# Nanobody substitutions at a histone H1 interface

The target was histone H1 from the Bacteroidota/Chlorobiota group.

Target sequence: MKKSEIELNRYQELLQMVKSFETNFINFYKKGNKSAGVKLRKNMQTIRAYAKSIRFEVQDIRKNKVGIKTKKKNKGQISIFQ

Starting nanobody, numbered sequentially along the chain: QVQLQESGGGLVQAGGSLRLSCAASGRTYLIQIVGWFRQAPGKEREFVAAINLIDGSTKYVDSVKGRFTISRDNSKNTVYLEMNSLKPEDTAVYYCGAARRLFIDLDDESKYNYWGQGTQVTVSS

Predicted structure:
């Protein structure tokens, strides 16, 4: 595995997740299947949860790279269990 | 760095129940999947159950379906394994593992990045 592919793991996982939603989008918006709307709303909750996880990971990496630490925010202040 | 701590093991009679806990600390936002594995003396570690923390989906090995339930507490960095109708063949050291990646084979222990030290479950006949 190339170094750039390893560094883009979160991007690749996010892309794969969005691609997995496609059938629900088609069923709801194109085919008018109303029950697909429930699944699509769940898909949006899933991507929201993953986006939150990525935001925290990026913040932690950024703090470590620049060597600046905020005294009022630490790991463990945010629940990952949604 | 992520630390995992199992608790809740012990000695129980066949047909009894136990609830195991896997408490996570440290950089817990790195964890996407939590799984339970078990190892009986002289046997290889085997998959028991896993939960995807992002979409809530679960997987179980067939031998525990209907008896074991994996769950999470949204307010505590903790995953539980409720074990009901316990059998002597459930006797093992139970480990929780955590994976950083999504879209992995949930039953493949090599995909898990962090492990607890294990908790003993003994089911007497």
């Amino acid at each position: 595995m190339k170094k750039s592919e390893i560094e883009l793991n979160r991007y690749q996982e996010l892309l794969q997740m969005v691609k997995s939603f496609e059938t629900n989008f088609i069923n709801f918006y194109k085919k008018g299947n109303k029950s697909a709307g429930v699944k699509l709303r769940k898909n949006m909750q899933t991507i929201r949860a993953y986006a939150k996880s990525i935001r925290f990971e990026v913040q932690d990496i950024r703090k470590n790279k620049v060597g600046i630490k905020t005294k009022k925010k630490n790991k463990g202040q945010i629940s990952i269990f949604q | 760095q992520v630390q995992l701590q199992e608790s809740g093991g012990g000695l129980v009679q066949a047909g009894g129940s136990l609830r195991l806990s896997c408490a996570a600390s440290g950089r817990t936002y790195l964890i996407q999947i939590v799984g339970w594995f078990r190892q009986a003396p002289g046997k290889e570690r085997e998959f028991v159950a896993a939960i995807n923390l992002i979409d809530g989906s679960t997987k179980y090995v067939d031998s525990v379906k209907g008896r074991f339930t994996i769950s999470r507490d949204n307010s505590k960095n903790t995953v539980y394994l409720e074990m009901n109708s316990l059998k002597p063949e459930d006797t093992a050291v139970y480990y929780c593992g955590a994976a950083r990646r999504l879209f992995i084979d949930l039953d493949d222990e090599s995909k898990y990045n962090y492990w607890g030290q294990g908790t003993q479950v003994t089911v007497s006949s």

All structures and outcomes here were predicted by computer, and none has been tested experimentally.

## CDR2 and CDR3 against the target's helices

The first design made the substitution I54V in CDR2 and roughly matched the parent sequence in silico. Isoleucine had packed against the target's Y50, and the smaller valine kept that contact while also touching T46. Either branched hydrophobic side chain seemed to serve, and I54 stayed.

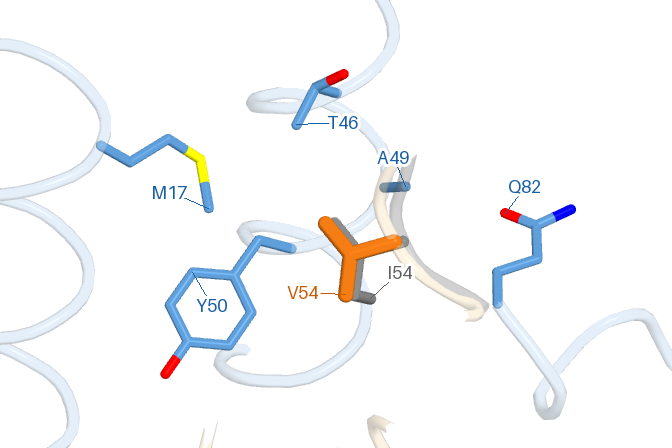
I54V near the target's T46, A49 and Y50, with the old side chain in gray, the new one in orange and target residues in blue. Dashes in these pictures mark polar contacts in a single prediction; only those that persist from model to model count as bonds in the text.

F103N, in CDR3, underperformed in silico. Phenylalanine had rested on the target's E13, Q16 and M17, whereas asparagine only grazed E13 and Q16. A small polar group probably could not cover this stretch of helix as an aromatic ring did.

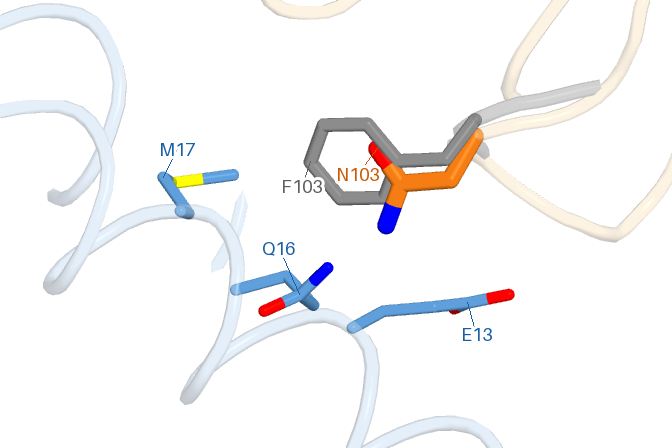
F103N beside the target's E13, Q16 and M17.

Pairing D55S in CDR2 with F103W also gave a design that underperformed. Tryptophan covered the same target residues as phenylalanine and added a hydrogen bond to the backbone of E13, while the binder's N77 picked up a contact with the target's S79. Serine, like aspartate, only skimmed the target's K42 and T46. These contacts did not explain the decline, and neither substitution could be singled out.

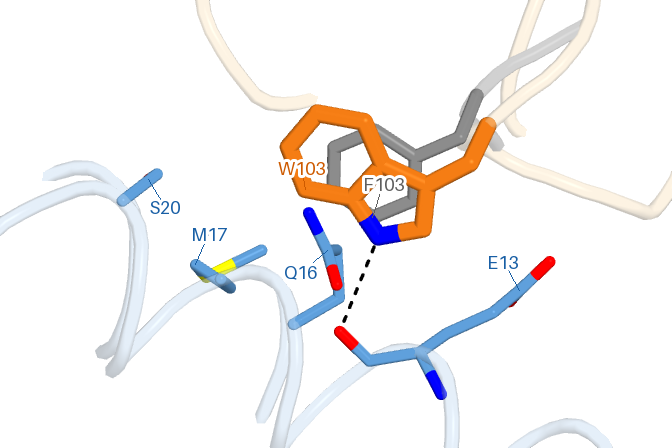
F103W with the target's E13, Q16, M17 and S20.

D55E, on its own, underperformed the parent sequence. Glutamate kept the negative charge, but its extra length brought no firmer contact with the target's K42 or T46. Over in CDR3, R101 stopped packing against the target's E13, so the cost may have been indirect.

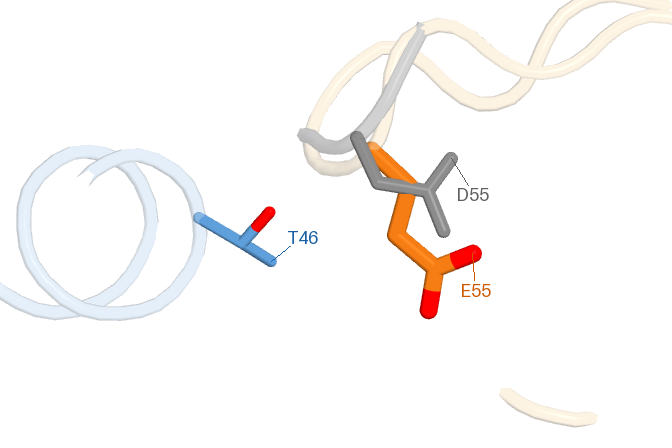
D55E next to the target's T46.

## The CDR1 edge and the patch around E13

With R27A in CDR1, the design came out level with the parent sequence in silico. Arginine had lain against the target's D60 and formed a salt bridge with it, while alanine made no lasting contact. The framework residue N74 gained a hydrogen bond to the backbone of the target's Q82. Either that compensated or the salt bridge was worth little, as is common for pairs exposed to water. R27 was retained.

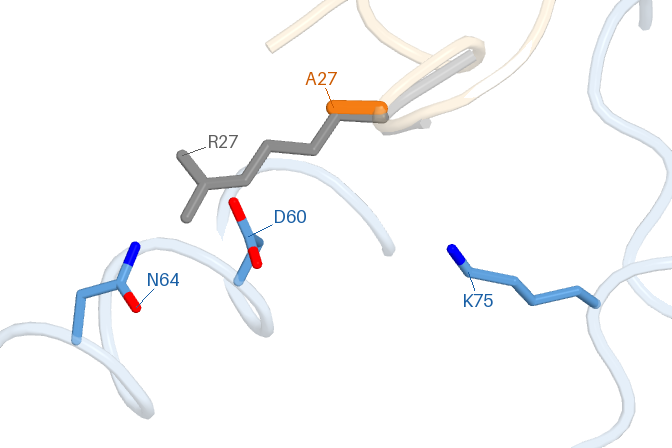
R27A with the target's D60, N64 and K75.

A design carrying both R101N and F103Q in CDR3 underperformed by a wide margin. In the parent sequence, R101 had packed on the target's N9 and E13, with a hydrogen bond to the former and a salt bridge to the latter, while F103 covered the adjoining surface. The new design could not be placed reliably on the target. Losing the charge and the ring together plausibly left the loop with too little to hold.

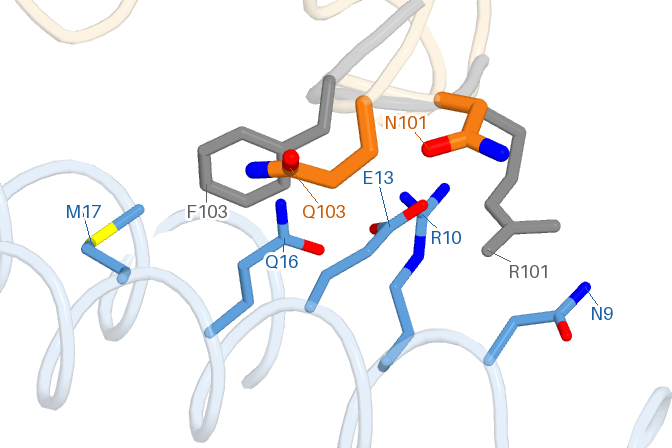
R101N and F103Q, laid onto the earlier design's pose, near the target's N9, R10, E13, Q16 and M17.

R101S alone underperformed too, though less severely. Serine barely reached the target's E13 and replaced neither the salt bridge nor the hydrogen bond to N9. This suggested that arginine's length, its positive charge or both mattered here.

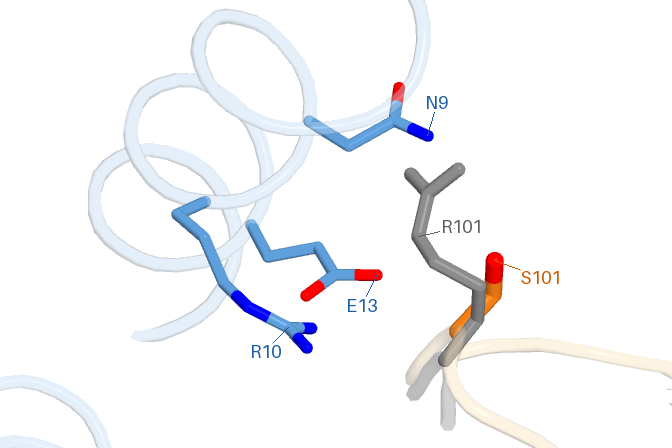
R101S facing the target's N9, R10 and E13.

Combining G26N in CDR1 with L102H in CDR3 left the design about even with the parent sequence, and neither was kept. Position 26 made no stable contact before or after. Histidine preserved the backbone hydrogen bond to the target's E13 but packed on M17 instead of Y50. Meanwhile the binder's R101 lost its bond to N9 and its packing and salt bridge with E13. The contacts left it unclear why this carried no evident cost, a caution against relying on any one modelled bond.

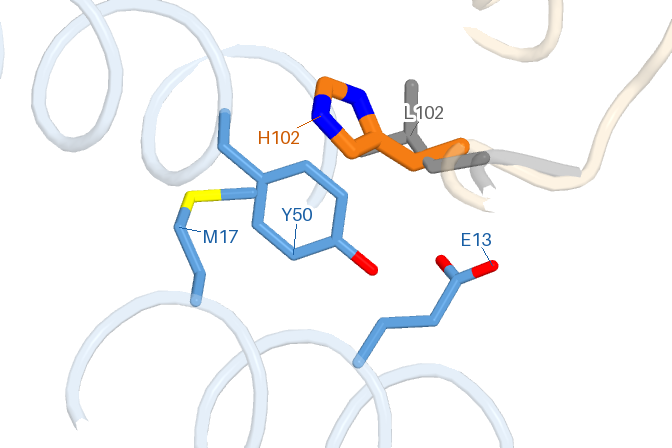
L102H among the target's E13, M17 and Y50.

## The target's C-terminal tail and the CDR3 loop

L53M in CDR2, together with L102I, underperformed in silico. Methionine packed on F81 in the target's tail, as leucine had. Isoleucine kept the backbone bond to the target's E13 but no longer met Y50, and the binder's Q32 lost its hydrogen bond to the target's S53. Isoleucine branches close to the backbone and may have fitted less well, although its effect was not isolated.

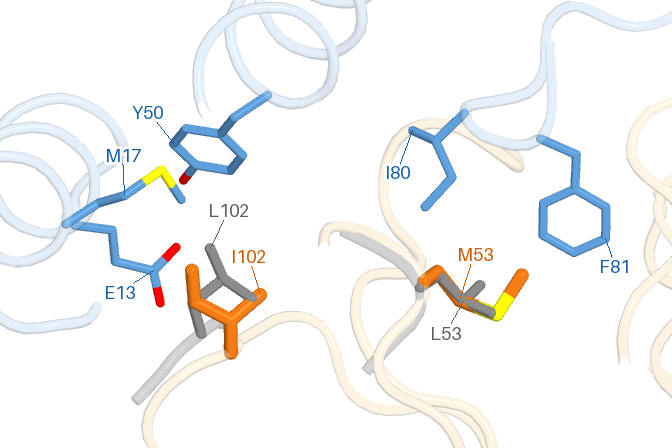
L53M and L102I with the target's E13, M17, Y50, I80 and F81.

The single substitution L53W produced a design that underperformed. Where leucine had touched the target's F81, tryptophan found no consistent partner, and the nanobody shifted on the target. The large ring may have been hard to accommodate in the original arrangement.

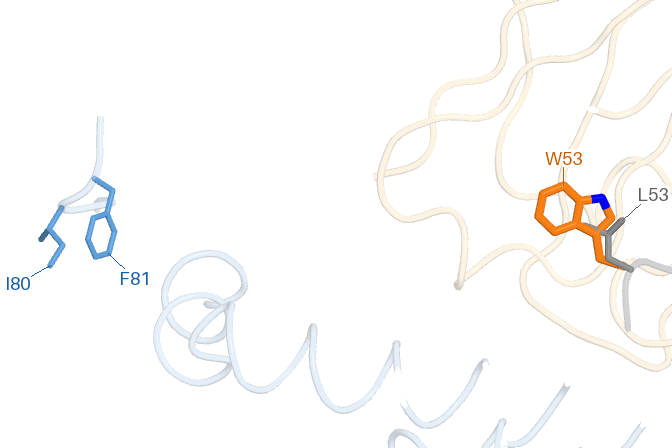
L53W near the target's I80 and F81.

The next design, with D55G and R101H, underperformed the parent sequence. It had no dependable predicted placement, so its contacts could not be read. Glycine removed a side chain that had only brushed the target's K42 and T46. Histidine, shorter than arginine and mostly uncharged at neutral pH, was probably a poor partner for the target's E13, but either substitution could have contributed.

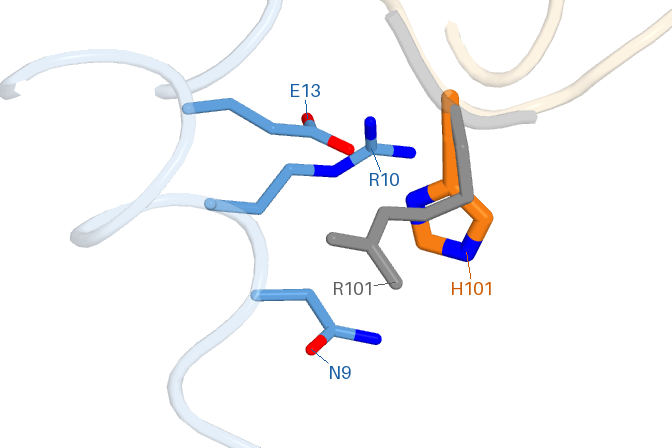
R101H with the target's N9, R10 and E13.

L102F with F103L, which swapped neighboring CDR3 side chains, likewise underperformed. The original leucine had met the target's Y50 and the phenylalanine had covered E13, Q16 and M17, but the swapped loop had no reliable position. Since the composition was unchanged, where the ring sat seemed to matter more than overall hydrophobicity.

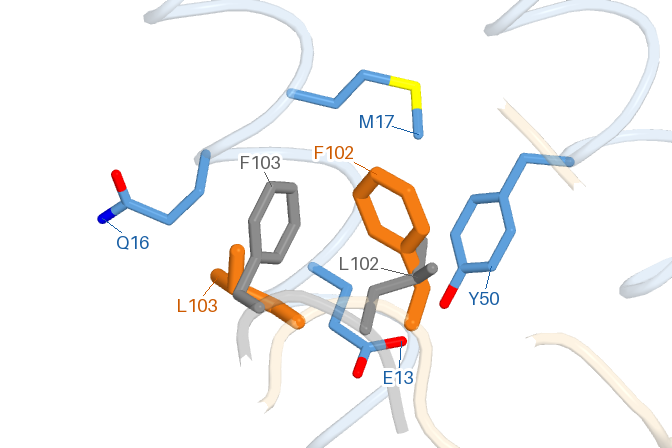
L102F and L103's substitution, F103L, beside the target's E13, Q16, M17 and Y50.

When V34F in CDR1 was combined with L53I, the design underperformed in silico. Position 34 had no persistent target contact with either side chain. Isoleucine at 53 lost the packing against the target's F81, and the nanobody moved. Added bulk at 34 or altered branching at 53 might have disturbed the loops.

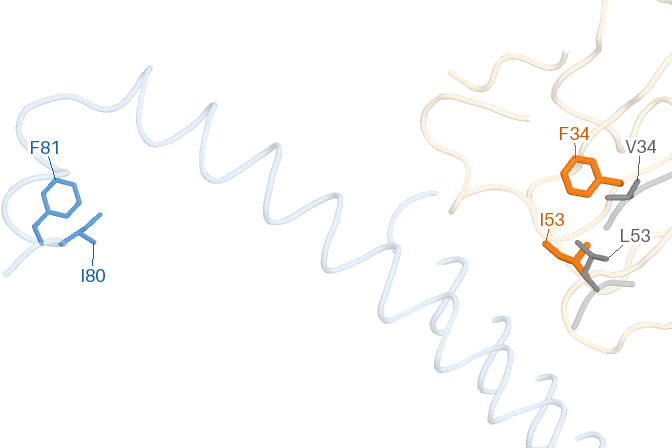
L53I and V34F, shown with the target's I80 and F81.

R101G underperformed as well. Glycine hardly touched the target's E13, and the binder's Q32 again lost its bond to the target's S53. As with serine, the likely problem was the missing long, charged side chain, perhaps compounded by a more flexible loop.

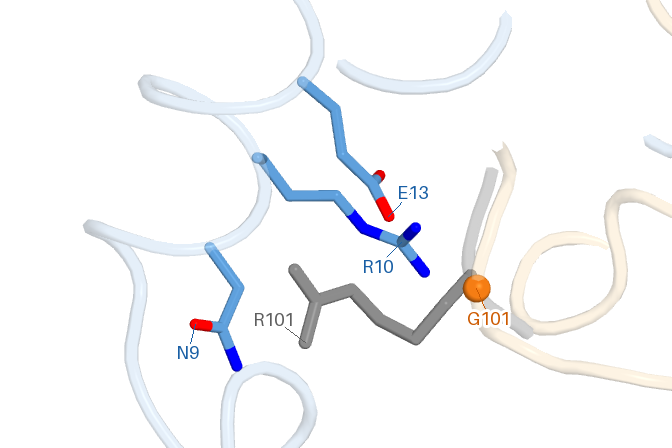
R101G opposite the target's N9, R10 and E13.

## The surfaces around R10 and Y50

R100E and L102Q, made together in CDR3, outperformed the parent sequence in silico. R100 had formed a backbone hydrogen bond to the target's R10, but it also placed one positive charge near another. Glutamate kept the bond and removed that pairing, without a modelled salt bridge of its own. Glutamine at 102 kept the backbone bond to the target's E13 and now packed against that residue in place of Y50. Reduced repulsion and a better polar fit were both plausible reasons, and the credit could not be divided. This design became the new parent sequence.

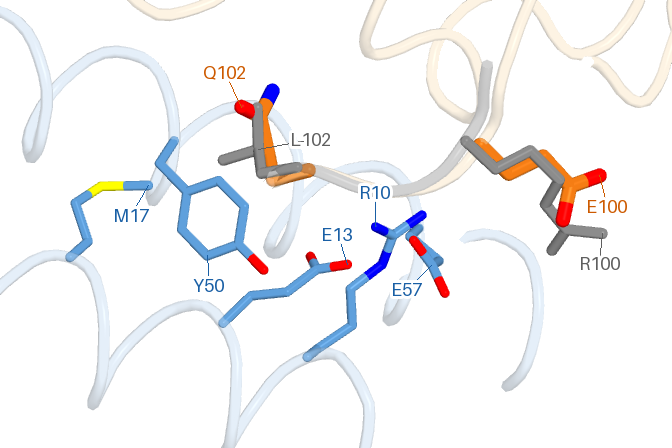
R100E and L102Q with the target's R10, E13, M17, Y50 and E57.

Adding I54M gave a design that outperformed this new parent sequence. Methionine packed on the target's A49 and Y50, just as isoleucine had in that background, but the nanobody settled differently. Its Q32 gained packing against Y50, while its L53 let go of the target's I80 and F81. The longer, flexible side chain may have allowed a better seat on the helix, and the tail contact appeared dispensable. I54M was carried forward with R100E and L102Q.

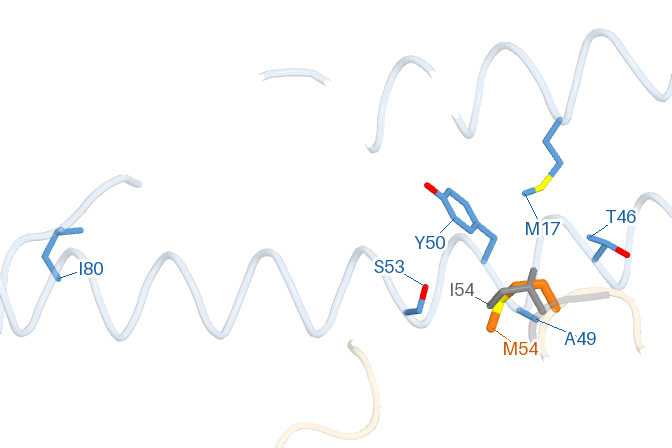
I54M with the target's M17, T46, A49, Y50, S53 and I80.

## CDR1 along the helix from Y50 to D60

Y29R heavily underperformed the parent sequence in silico. Tyrosine had lain across the target's F56, E57 and D60 and hydrogen bonded to D60. Arginine still touched F56 and formed a salt bridge with D60, but it lost the rest of the packing. The nanobody shifted, and its L53, R72 and N74 made contacts with the target's tail. Complementary charge apparently could not replace the broad, flat ring.

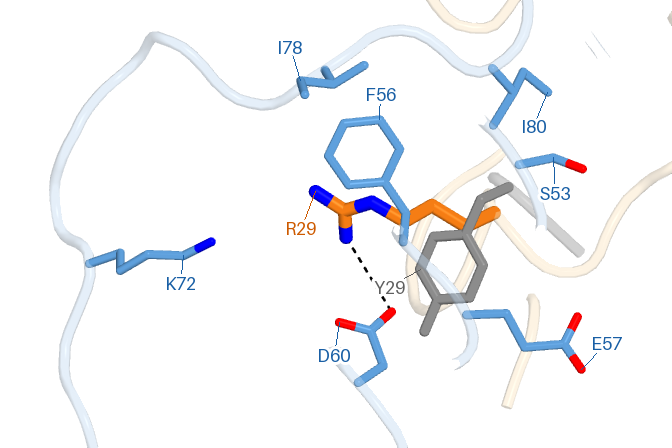
Y29R near the target's S53, F56, E57 and D60.

The Q32K design underperformed in silico. Glutamine had packed on the target's Y50 and hydrogen bonded to S53. Lysine kept the packing but lost the bond and brought a positive charge near the target's R10. As the nanobody moved, its L30 came off the target's E57 and its Q102 stopped packing on E13. The binder's R101 drew away from R10, but that relief was evidently not enough. A neutral amide seemed better suited here.

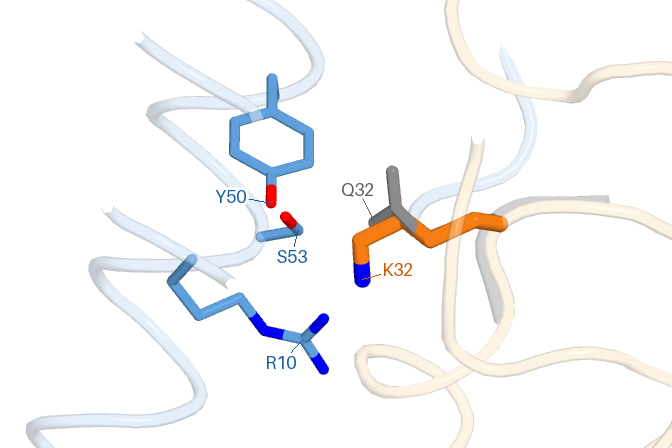
Q32K with the target's R10, Y50 and S53.

## What this target wants from a binder

The best design carried I54M, R100E and L102Q. It far outperformed the starting nanobody in silico, though its predicted interface was only moderately confident.

Final sequence: QVQLQESGGGLVQAGGSLRLSCAASGRTYLIQIVGWFRQAPGKEREFVAAINLMDGSTKYVDSVKGRFTISRDNSKNTVYLEMNSLKPEDTAVYYCGAAERQFIDLDDESKYNYWGQGTQVTVSS

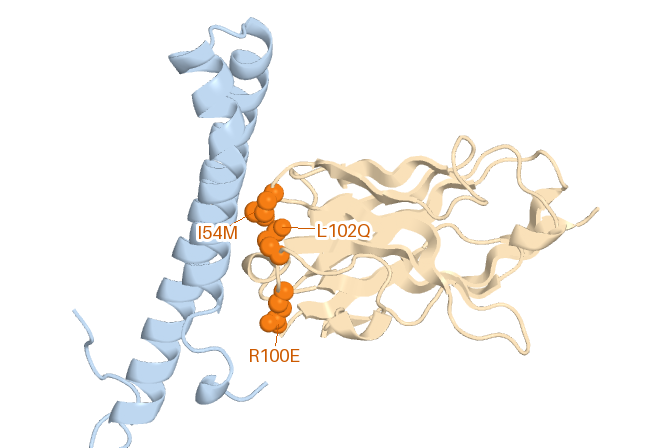
The whole final complex, with the target in pale blue, the binder in pale orange and side chains that differ from the start as orange spheres.

The predictions favored a binder anchored on the target's helices, with contacts to the tail apparently optional. In CDR3, they favored a long, positive arginine at 101 reaching the target's N9 and E13, and phenylalanine at 103 covering E13, Q16 and M17. Beside these, glutamate at 100 and glutamine at 102 were favored as a pair, with backbone hydrogen bonds to the target's R10 and E13.

On the other helical surface, the predictions favored flexible, hydrophobic methionine at 54 against the target's A49 and Y50, neutral glutamine at 32 bonding to S53, and tyrosine at 29 spread over F56, E57 and D60. The binder's D55 was best left as it was, while R27 could be replaced by alanine with little change.

The predictions disfavored short side chains at 101, a small polar one at 103, tryptophan at 53 and further positive charge near the target's R10. Among single substitutions, the largest predicted loss came from giving up the ring at 29, even with a salt bridge in return.